User: The target is a DUF1440 domain-containing protein: MRGIRIISGSDFSFRKLFKGAAAGFAATAPMSLTMLIGWTLLPKREKYPLPPRLITEEITERVGIEDDMTEAQLVGLTIFSHFGYGALFGSIYAPLSERLPMHSSLKGGFAGLAVWVGSYLGWLPAVGILSPATRHPWRRNLLMILAHLVWGVTLGEMTRKLIAEDQE

The starting design is an 83-residue minibinder: GKEKEKEEKKKILKKILEKALKEKEINDALAEKGIKYLAKLAKEKPGSKEYRKARVNLIMTLGKAAFFAFVAGFSQILIEDLN

Predicted complex (target, then binder):
């Protein structure tokens, strides 16, 4: 049975949000694998750190903690933030995906592209954390777009499976 | 067949959940470490080496705790779906 729930007074919406967050979190693993493999294929001059590390470096520099961090701590924080970002957008995706009468892989793929556009052409350059993607090498843009498509497709399929029990 | 596959998945997920709950016990210890680092930030002079290390260690402790809490929560949801 399907009902309307008020998030503050009901846990039904919370469970859906958490399932979306879990799917986005888990989808970040194959995304990260795609990024690691693709990074090895880049030309030497383009083999500087990928955006998750660059974003973490910029933020830790701005808050004044970067000089106090070991390399291992910075890598760890990059991983925590990268997966957290995936979880955040997965939690947003889950309720919104119900309003789109599309195949789950296609919905997920569009969501991945939307996150890439909103991040790399939107708020990250707007706050000056990264240059706009229009100034990035095309191979790095292609890699990150592919990674976001892998994330988005995985998110779409996992969210469908996790939420299908609520609609059957 | 399908029952055997489901029992194997349940066995694997139970092992994942047991490991995640053991990590949850470790995360409770990390919360205690977080309180200790917070106390250090209150005690130490801002800008000192000890203050700066405590600040980073607090951030890393919180990050680890959140990460493993997510793993535990996800594993528990999957196990509930199998029951």
């Amino acid at each position: 049975m399907r009902g309307i729930r008020i998030i503050s007074g009901s846990d039904f919406s919370f469970r859906k949000l958490f399932k979306g967050a879990a799917a986005g979190f888990a989808a970040t693993a194959p995304m990260s694998l795609t990024m690691l493999i693709g990074w090895t294929l880049l030309p030497k001059r383009e083999k500087y750190p990928l955006p998750p590390r660059l974003i973490t470096e910029e933020i830790t520099e701005r808050v004044g903690i970067e000089d106090d961090m070991t390399e291992a701590q910075l890598v760890g924080l990059t991983i925590f933030s990268h997966f957290g970002y995936g979880a955040l957008f997965g939690s947003i995706y889950a309720p919104l995906s119900e309003r789109l009468p599309m195949h789950s892989s296609l919905k997920g793929g569009f969501a991945g592209l939307a996150v890439w556009v909103g991040s790399y052409l939107g708020w990250l350059p707007a706050v000056g954390i990264l240059s706009p993607a229009t100034r990035h090498p095309w191979r790095r843009n292609l890699l990150m777009i592919l990674a976001h498509l892998v994330w988005g497709v995985t998110l779409g399929e996992m969210t469908r499976k996790l939420i299908a029990e609520d609609q059957e | 067949g399908k029952e055997k596959e489901k029992e194997e998945k349940k066995k694997i997920l139970k092992k994942i959940l047991e490991k995640a709950l053991k990590e949850k016990e470790i995360n409770d210890a990390l919360a205690e470490k977080g309180i200790k680092y917070l106390a250090k930030l209150a005690k130490e002079k801002p800008g000192s080496k000890e203050y700066r290390k405590a600040r980073v260690n607090l951030i890393m402790t919180l990050g680890k705790a959140a990460f493993f809490a997510f793993v535990a929560g996800f594993s528990q949801i999957l196990i509930e779906d199998l029951n």

Where do they meet?

Advisor: The binder's second helix lies along a mostly helical site. At one end, binder R52 and R55 form salt bridges with target D68, and binder N57 hydrogen-bonds to target Q73. Further along, binder M60, F67, F70 and F74 cover a largely hydrophobic surface that includes target F80, F25, A22 and F18. All structures and effects on binding described here come from computation, not from experiment.

User: What do F74Y and D81P do in the first trial?

Advisor: The variant is predicted to bind far more weakly than the start, so neither is kept. Binder F74 originally rests against target A22, A26 and M158, while the variant has no reliable placement. Burying a hydroxyl may be costly, and proline may disrupt the helix, but their effects cannot be separated.

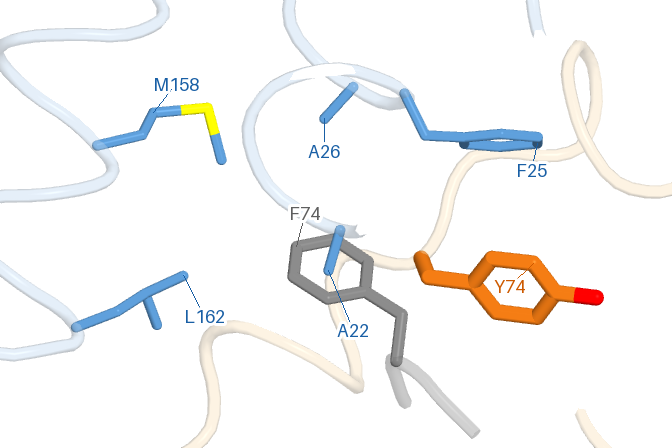
F74Y laid onto the earlier pose near target A22, A26 and M158, with the old side chain gray, the new one orange and target residues blue. Only one of the repeated predictions is pictured each time, with dashes for its possible hydrogen bonds; the discussion ignores those that don't recur across predictions.

User: What about G63K with F70L?

Advisor: Predicted binding is weaker, and the start stays. Binder G63 only grazes target F80, whereas binder F70 fits among target F18, A21, F25 and A87. The new contacts are uncertain. Lysine may suit the nonpolar surface poorly, or leucine may underfill the ring's space.

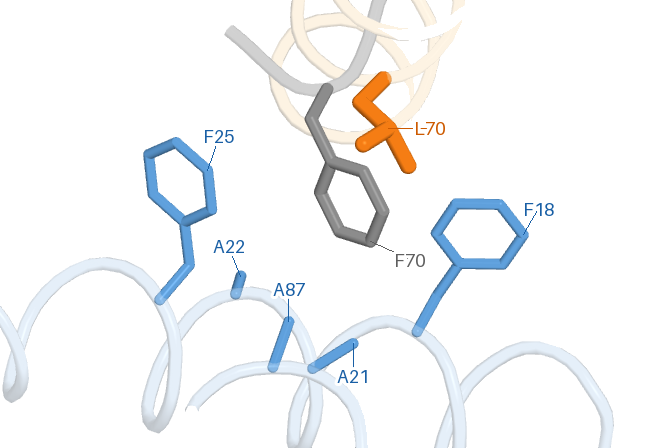
F70L beside target F18, A21, F25 and A87.

User: And R52H with F67N?

Advisor: This pair is predicted to bind far more weakly and is dropped. It replaces both an arginine paired with target D68 and a ring lying against target F25, F80 and F83. No dependable pose emerges, so lost charge pairing and lost hydrophobic packing are only plausible causes.

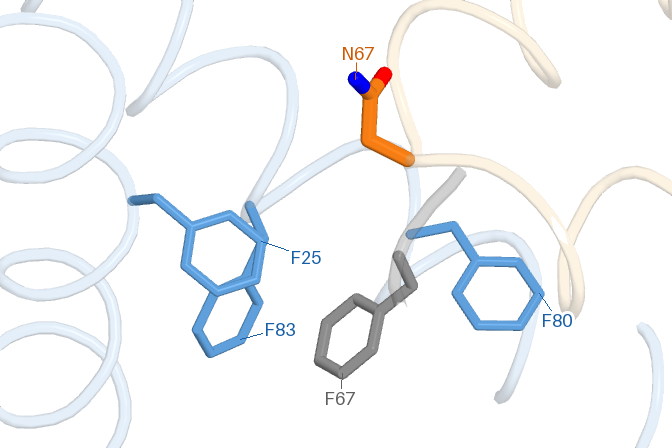
F67N laid onto the earlier pose, with target F25, F80 and F83.

User: How does M60S fare?

Advisor: Far weaker binding is predicted, so methionine stays. Binder M60 reaches across target Q73, G76 and F80. The variant cannot be placed with confidence, but serine is probably too short and polar to fill that space.

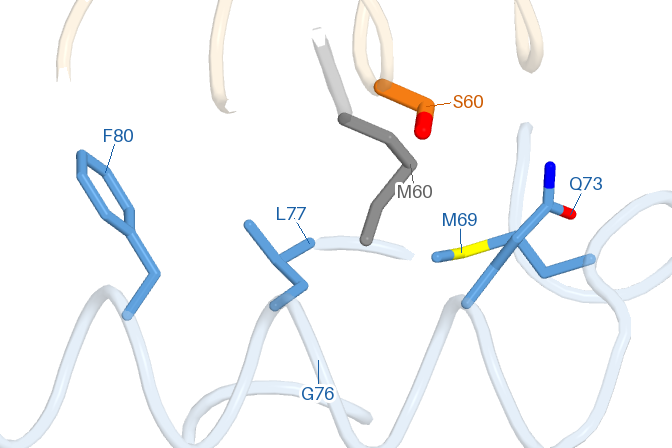
M60S near target Q73, G76 and F80.

User: What happens with G63P?

Advisor: Predicted binding is about the same, and the start remains the best design so far. Proline packs against target F80, which glycine hardly reaches. Binder A66 also meets that ring, while binder K64 and F67 leave it. These gains and losses may roughly cancel.

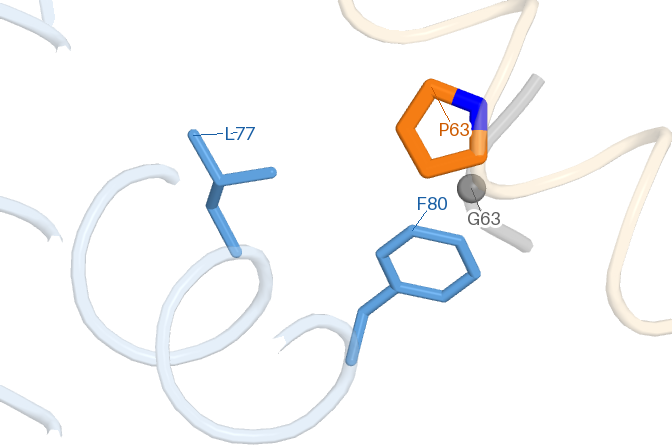
G63P next to target L77 and F80.

User: What about G63A with F74I?

Advisor: The design is predicted to bind far more tightly and becomes the best design so far, carrying both substitutions forward. Binder A63 now rests on target F80, and binder I74 contacts target F18 and A22, where phenylalanine met A22, A26 and M158. Binder I77 also gains target R15, although binder K64 and F67 lose target F80.

Alanine favors a helix more than glycine or proline does, so it may add packing without proline's backbone cost. Isoleucine may fit better beside target F18. Neither substitution can be credited alone.

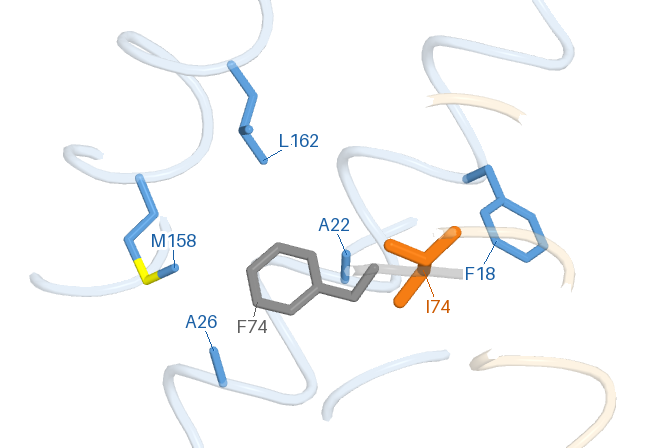
F74I among target F18, A22, A26 and M158.

User: What comes of adding E8K and S75T?

Advisor: Tighter binding is predicted, and both join the best design so far. Neither position touches the target steadily, before or after. Elsewhere, binder I74 gains target K19, binder R55 loses its salt bridge to target D68, and binder A66 leaves target F80. These shifts do not clearly explain the gain.

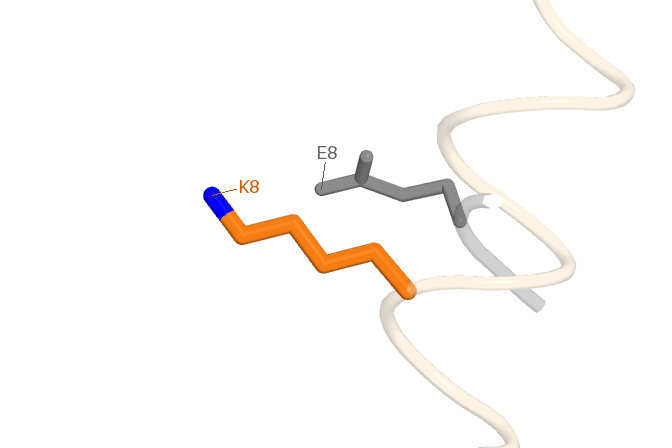
E8K, with the old binder laid onto the new pose and no target residue close enough to draw.

User: And R52N with D81N?

Advisor: That variant is predicted to bind far more weakly than the best design so far and is set aside. Binder N52 hydrogen-bonds to target D68 but lacks arginine's salt bridge. Binder D81, by now paired with target R15 and K19 despite the nearby acidic E165 and D166, gives way to an asparagine with no lasting contact. Losing charge pairs at both ends of the interface is a likely cause.

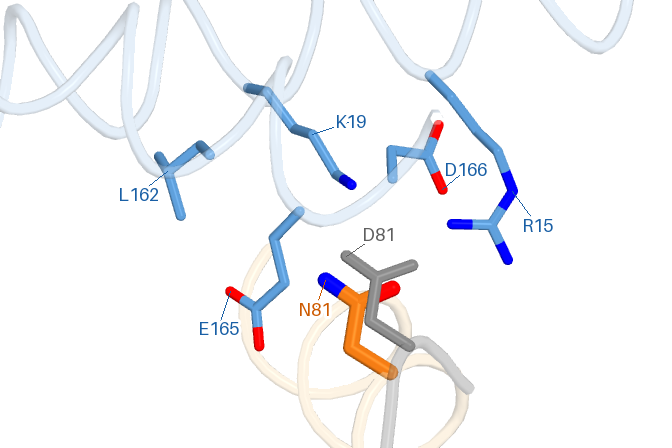
D81N near target R15, K19, E165 and D166.

User: How does the trial of R55N and E80F turn out?

Advisor: Modelled binding is far weaker, so both are discarded. Binder R55 lies against target I65, and binder E80 forms a salt bridge with target R15. The new arrangement is uncertain, but asparagine has less reach and phenylalanine cannot supply the charge. Either could matter.

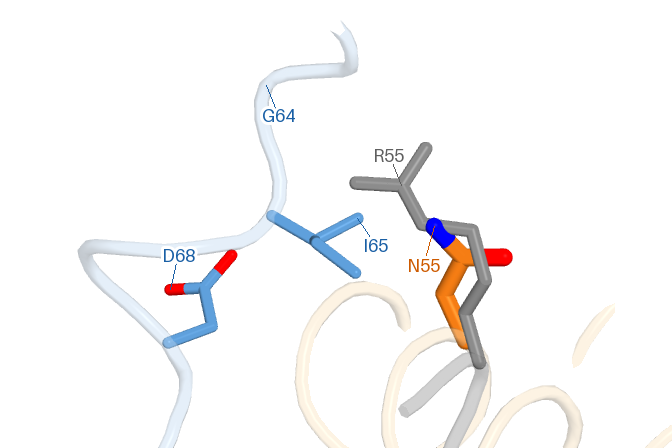
R55N beside target G64, I65 and D68.

User: What do R52Q and F67L do?

Advisor: Together they give far weaker predicted binding and are not kept. Binder Q52 hydrogen-bonds to target D68 and the backbone of target G64, but the salt bridge is gone. Binder L67 still touches target F25, while binder F70 loses target F18 and A22. Neutral hydrogen bonds may not replace a charge pair, and leucine may not replace a ring.

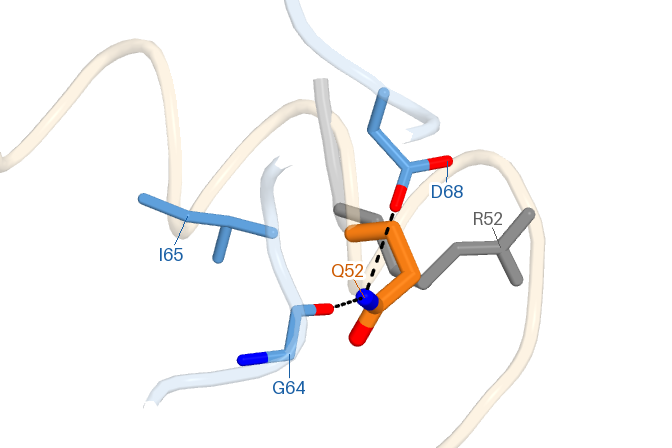
R52Q with target G64, I65 and D68.

User: What about F67K with F70M?

Advisor: The prediction is far weaker binding, leaving the best design so far unchanged. Both original rings contact target F25, and binder F70 also covers target F18, A21 and A22. With no trustworthy pose, it is only an inference that a charge and a flexible chain match this patch poorly.

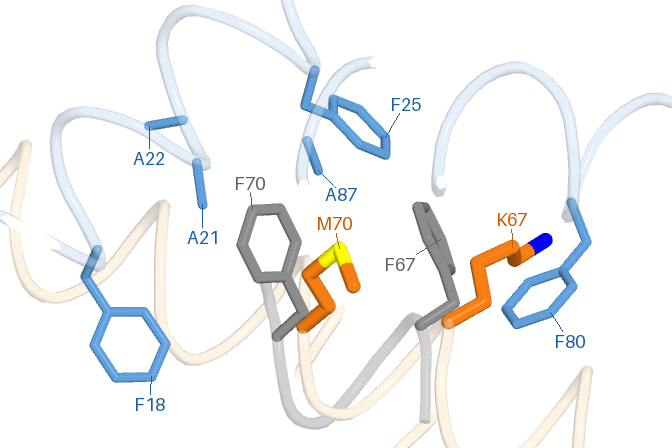
F70M and F67K near target F18, A21, A22, F25 and F80.

User: And G73L?

Advisor: It is predicted to bind more weakly, so glycine stays. Binder G73 just brushes target F18, whereas leucine presses against target F18 and A22. The pose shifts: binder F70 loses both of those partners, and binder I74 loses target F18. Despite contacts gained elsewhere, the added bulk seems to displace useful neighbors.

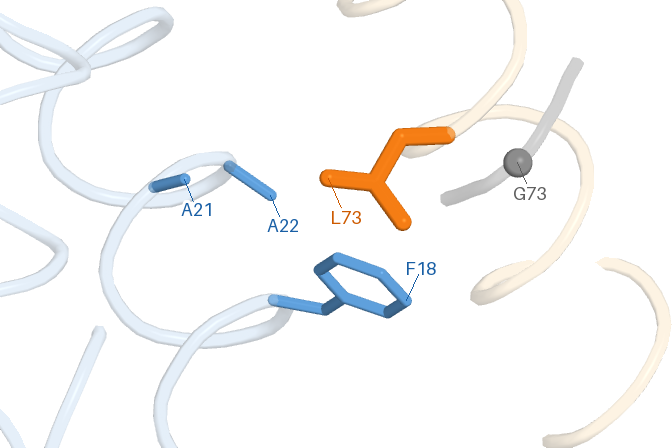
G73L beside target F18, A21 and A22.

User: How do R52Y and F67V fare?

Advisor: Binding is expected to be far weaker, and neither is retained. Tyrosine cannot reproduce arginine's salt bridge with target D68, and valine offers target F25 less surface than phenylalanine does. Both explanations are tentative because the variant's placement is unresolved.

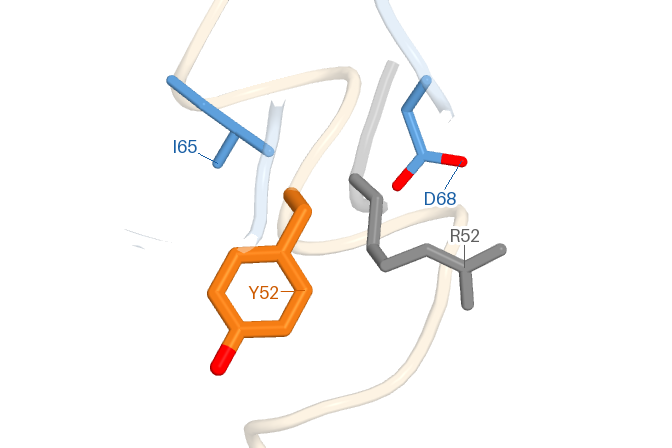
R52Y next to target I65 and D68.

User: What happens with F67K and I74F?

Advisor: This combination is predicted to bind far more weakly and is dropped. Binder K67 has no steady partner, where phenylalanine had target F25. Binder F74 keeps target F18 and A22 but lacks isoleucine's contact with target K19. This trial alone cannot divide the blame.

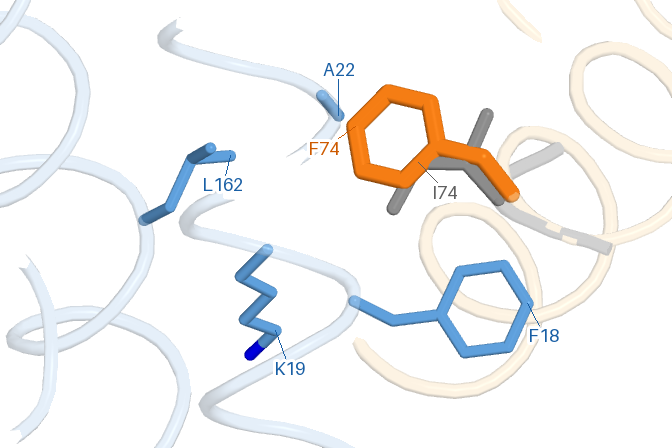
I74F among target F18, K19 and A22.

User: What does K14E do?

Advisor: Predicted binding is essentially unchanged, and the substitution is not adopted. The position is in the binder's first helix, and neither residue holds a contact with the target, which may be why reversing the charge matters little.

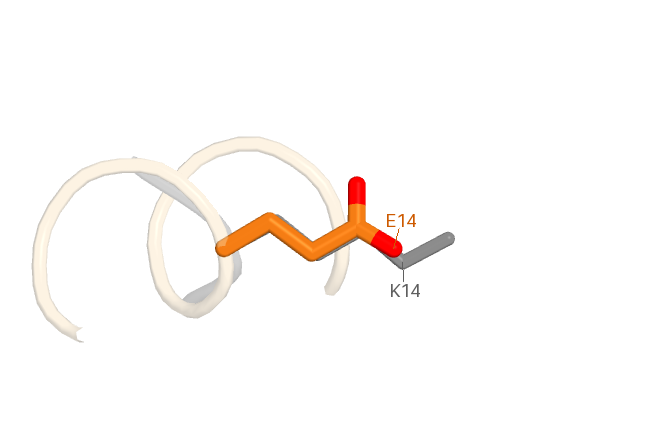
K14E, with no target residue near enough to draw.

User: And I59M with F70D?

Advisor: The pair is predicted to bind far more weakly, so neither carries forward. Binder M59 reaches target I65, M69 and L77, where isoleucine only skims I65. Binder D70, however, keeps just target F25, giving up F18, A21 and A22, and binder I74 loses target F18 and K19. A carboxylate in this hydrophobic patch plausibly outweighs any added packing.

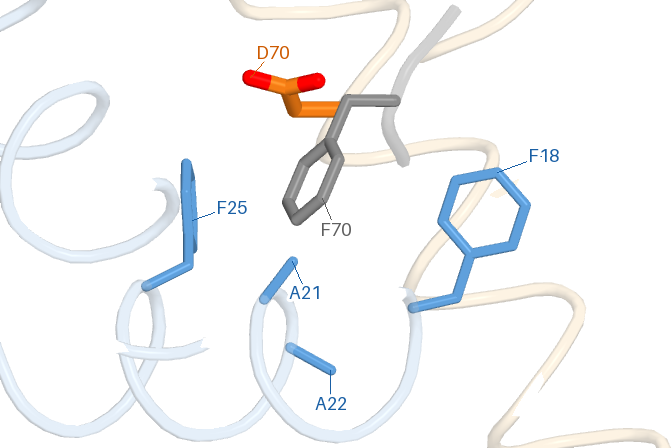
F70D near target F18, A21, A22 and F25.

User: What about F67K alone?

Advisor: Far weaker binding is predicted, and phenylalanine stays. Lysine gives up the packing on target F25 and only grazes target F80. This substitution could therefore account for the losses in both earlier pairs containing it, though their other changes may also matter. Asparagine, leucine and valine here also fare poorly, albeit in pairs, which suggests a preference for the aromatic ring.

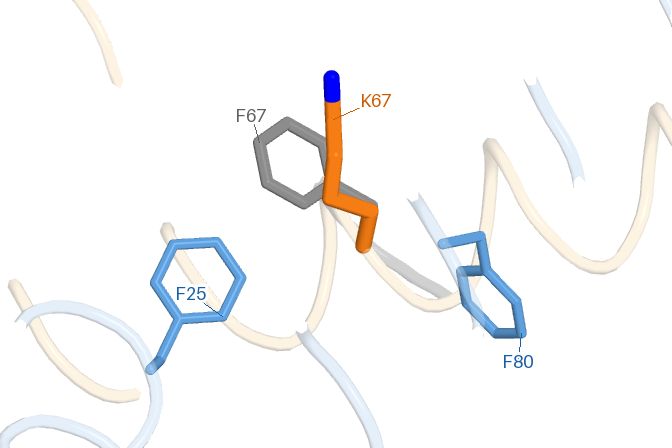
F67K beside target F25 and F80.

User: How does N27Y fare?

Advisor: It is predicted to bind more tightly and becomes the best design so far. Neither asparagine nor tyrosine at this position in the binder's first helix touches the target steadily, so the contacts do not explain the improvement.

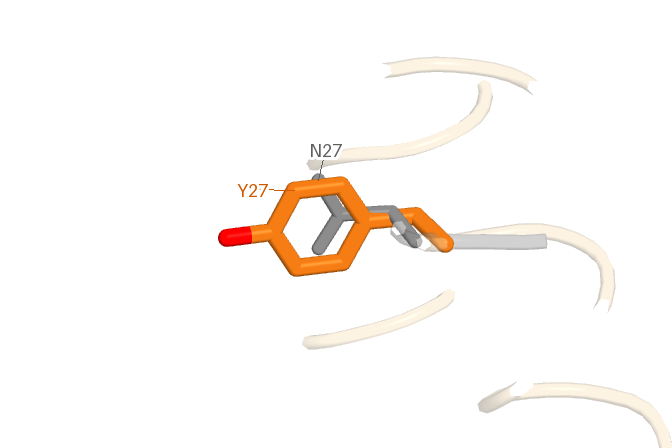
N27Y, with no target residue close enough to show.

User: Which design is best overall?

Advisor: The one carrying E8K, N27Y, G63A, F74I and S75T. It is predicted to bind far more tightly than the start, with a confidently modelled interface. Its sequence is: GKEKEKEKKKKILKKILEKALKEKEIYDALAEKGIKYLAKLAKEKPGSKEYRKARVNLIMTLAKAAFFAFVAGITQILIEDLN

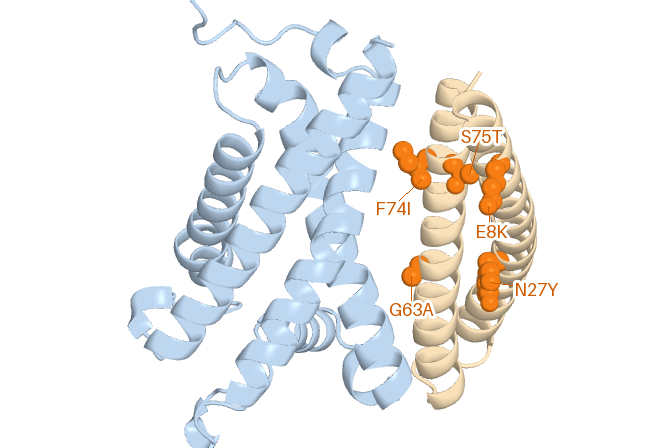
The whole final complex, with the target pale blue, the binder pale orange and side chains that differ from the start as orange spheres.

User: What does this target want from a binder?

Advisor: The predictions favor a helix with a hydrophobic middle and complementary charges at each end. In the middle, they favor binder M60 reaching target Q73 and L77, binder F67 against target F25, and binder F70 over target F18, A21, A22 and F25. Binder A63 on target F80 and binder I74 on target F18, K19 and A22 are favored as a pair, with binder I77 packing alongside.

At one end, binder R52 pairs with target D68, supported by binder R55, V56 and N57. At the other, acidic binder E80 and D81 meet the target's basic R15 and K19 patch. Single substitutions support M60 and F67 most directly, while the evidence for F70 and the charges comes from paired changes.

The predictions disfavor neutralizing those charged ends, putting charges on the aromatic patch, shrinking binder M60 to serine or crowding binder position 73 with leucine. They also favor N27Y, and E8K with S75T, so positions without direct contacts deserve attention too.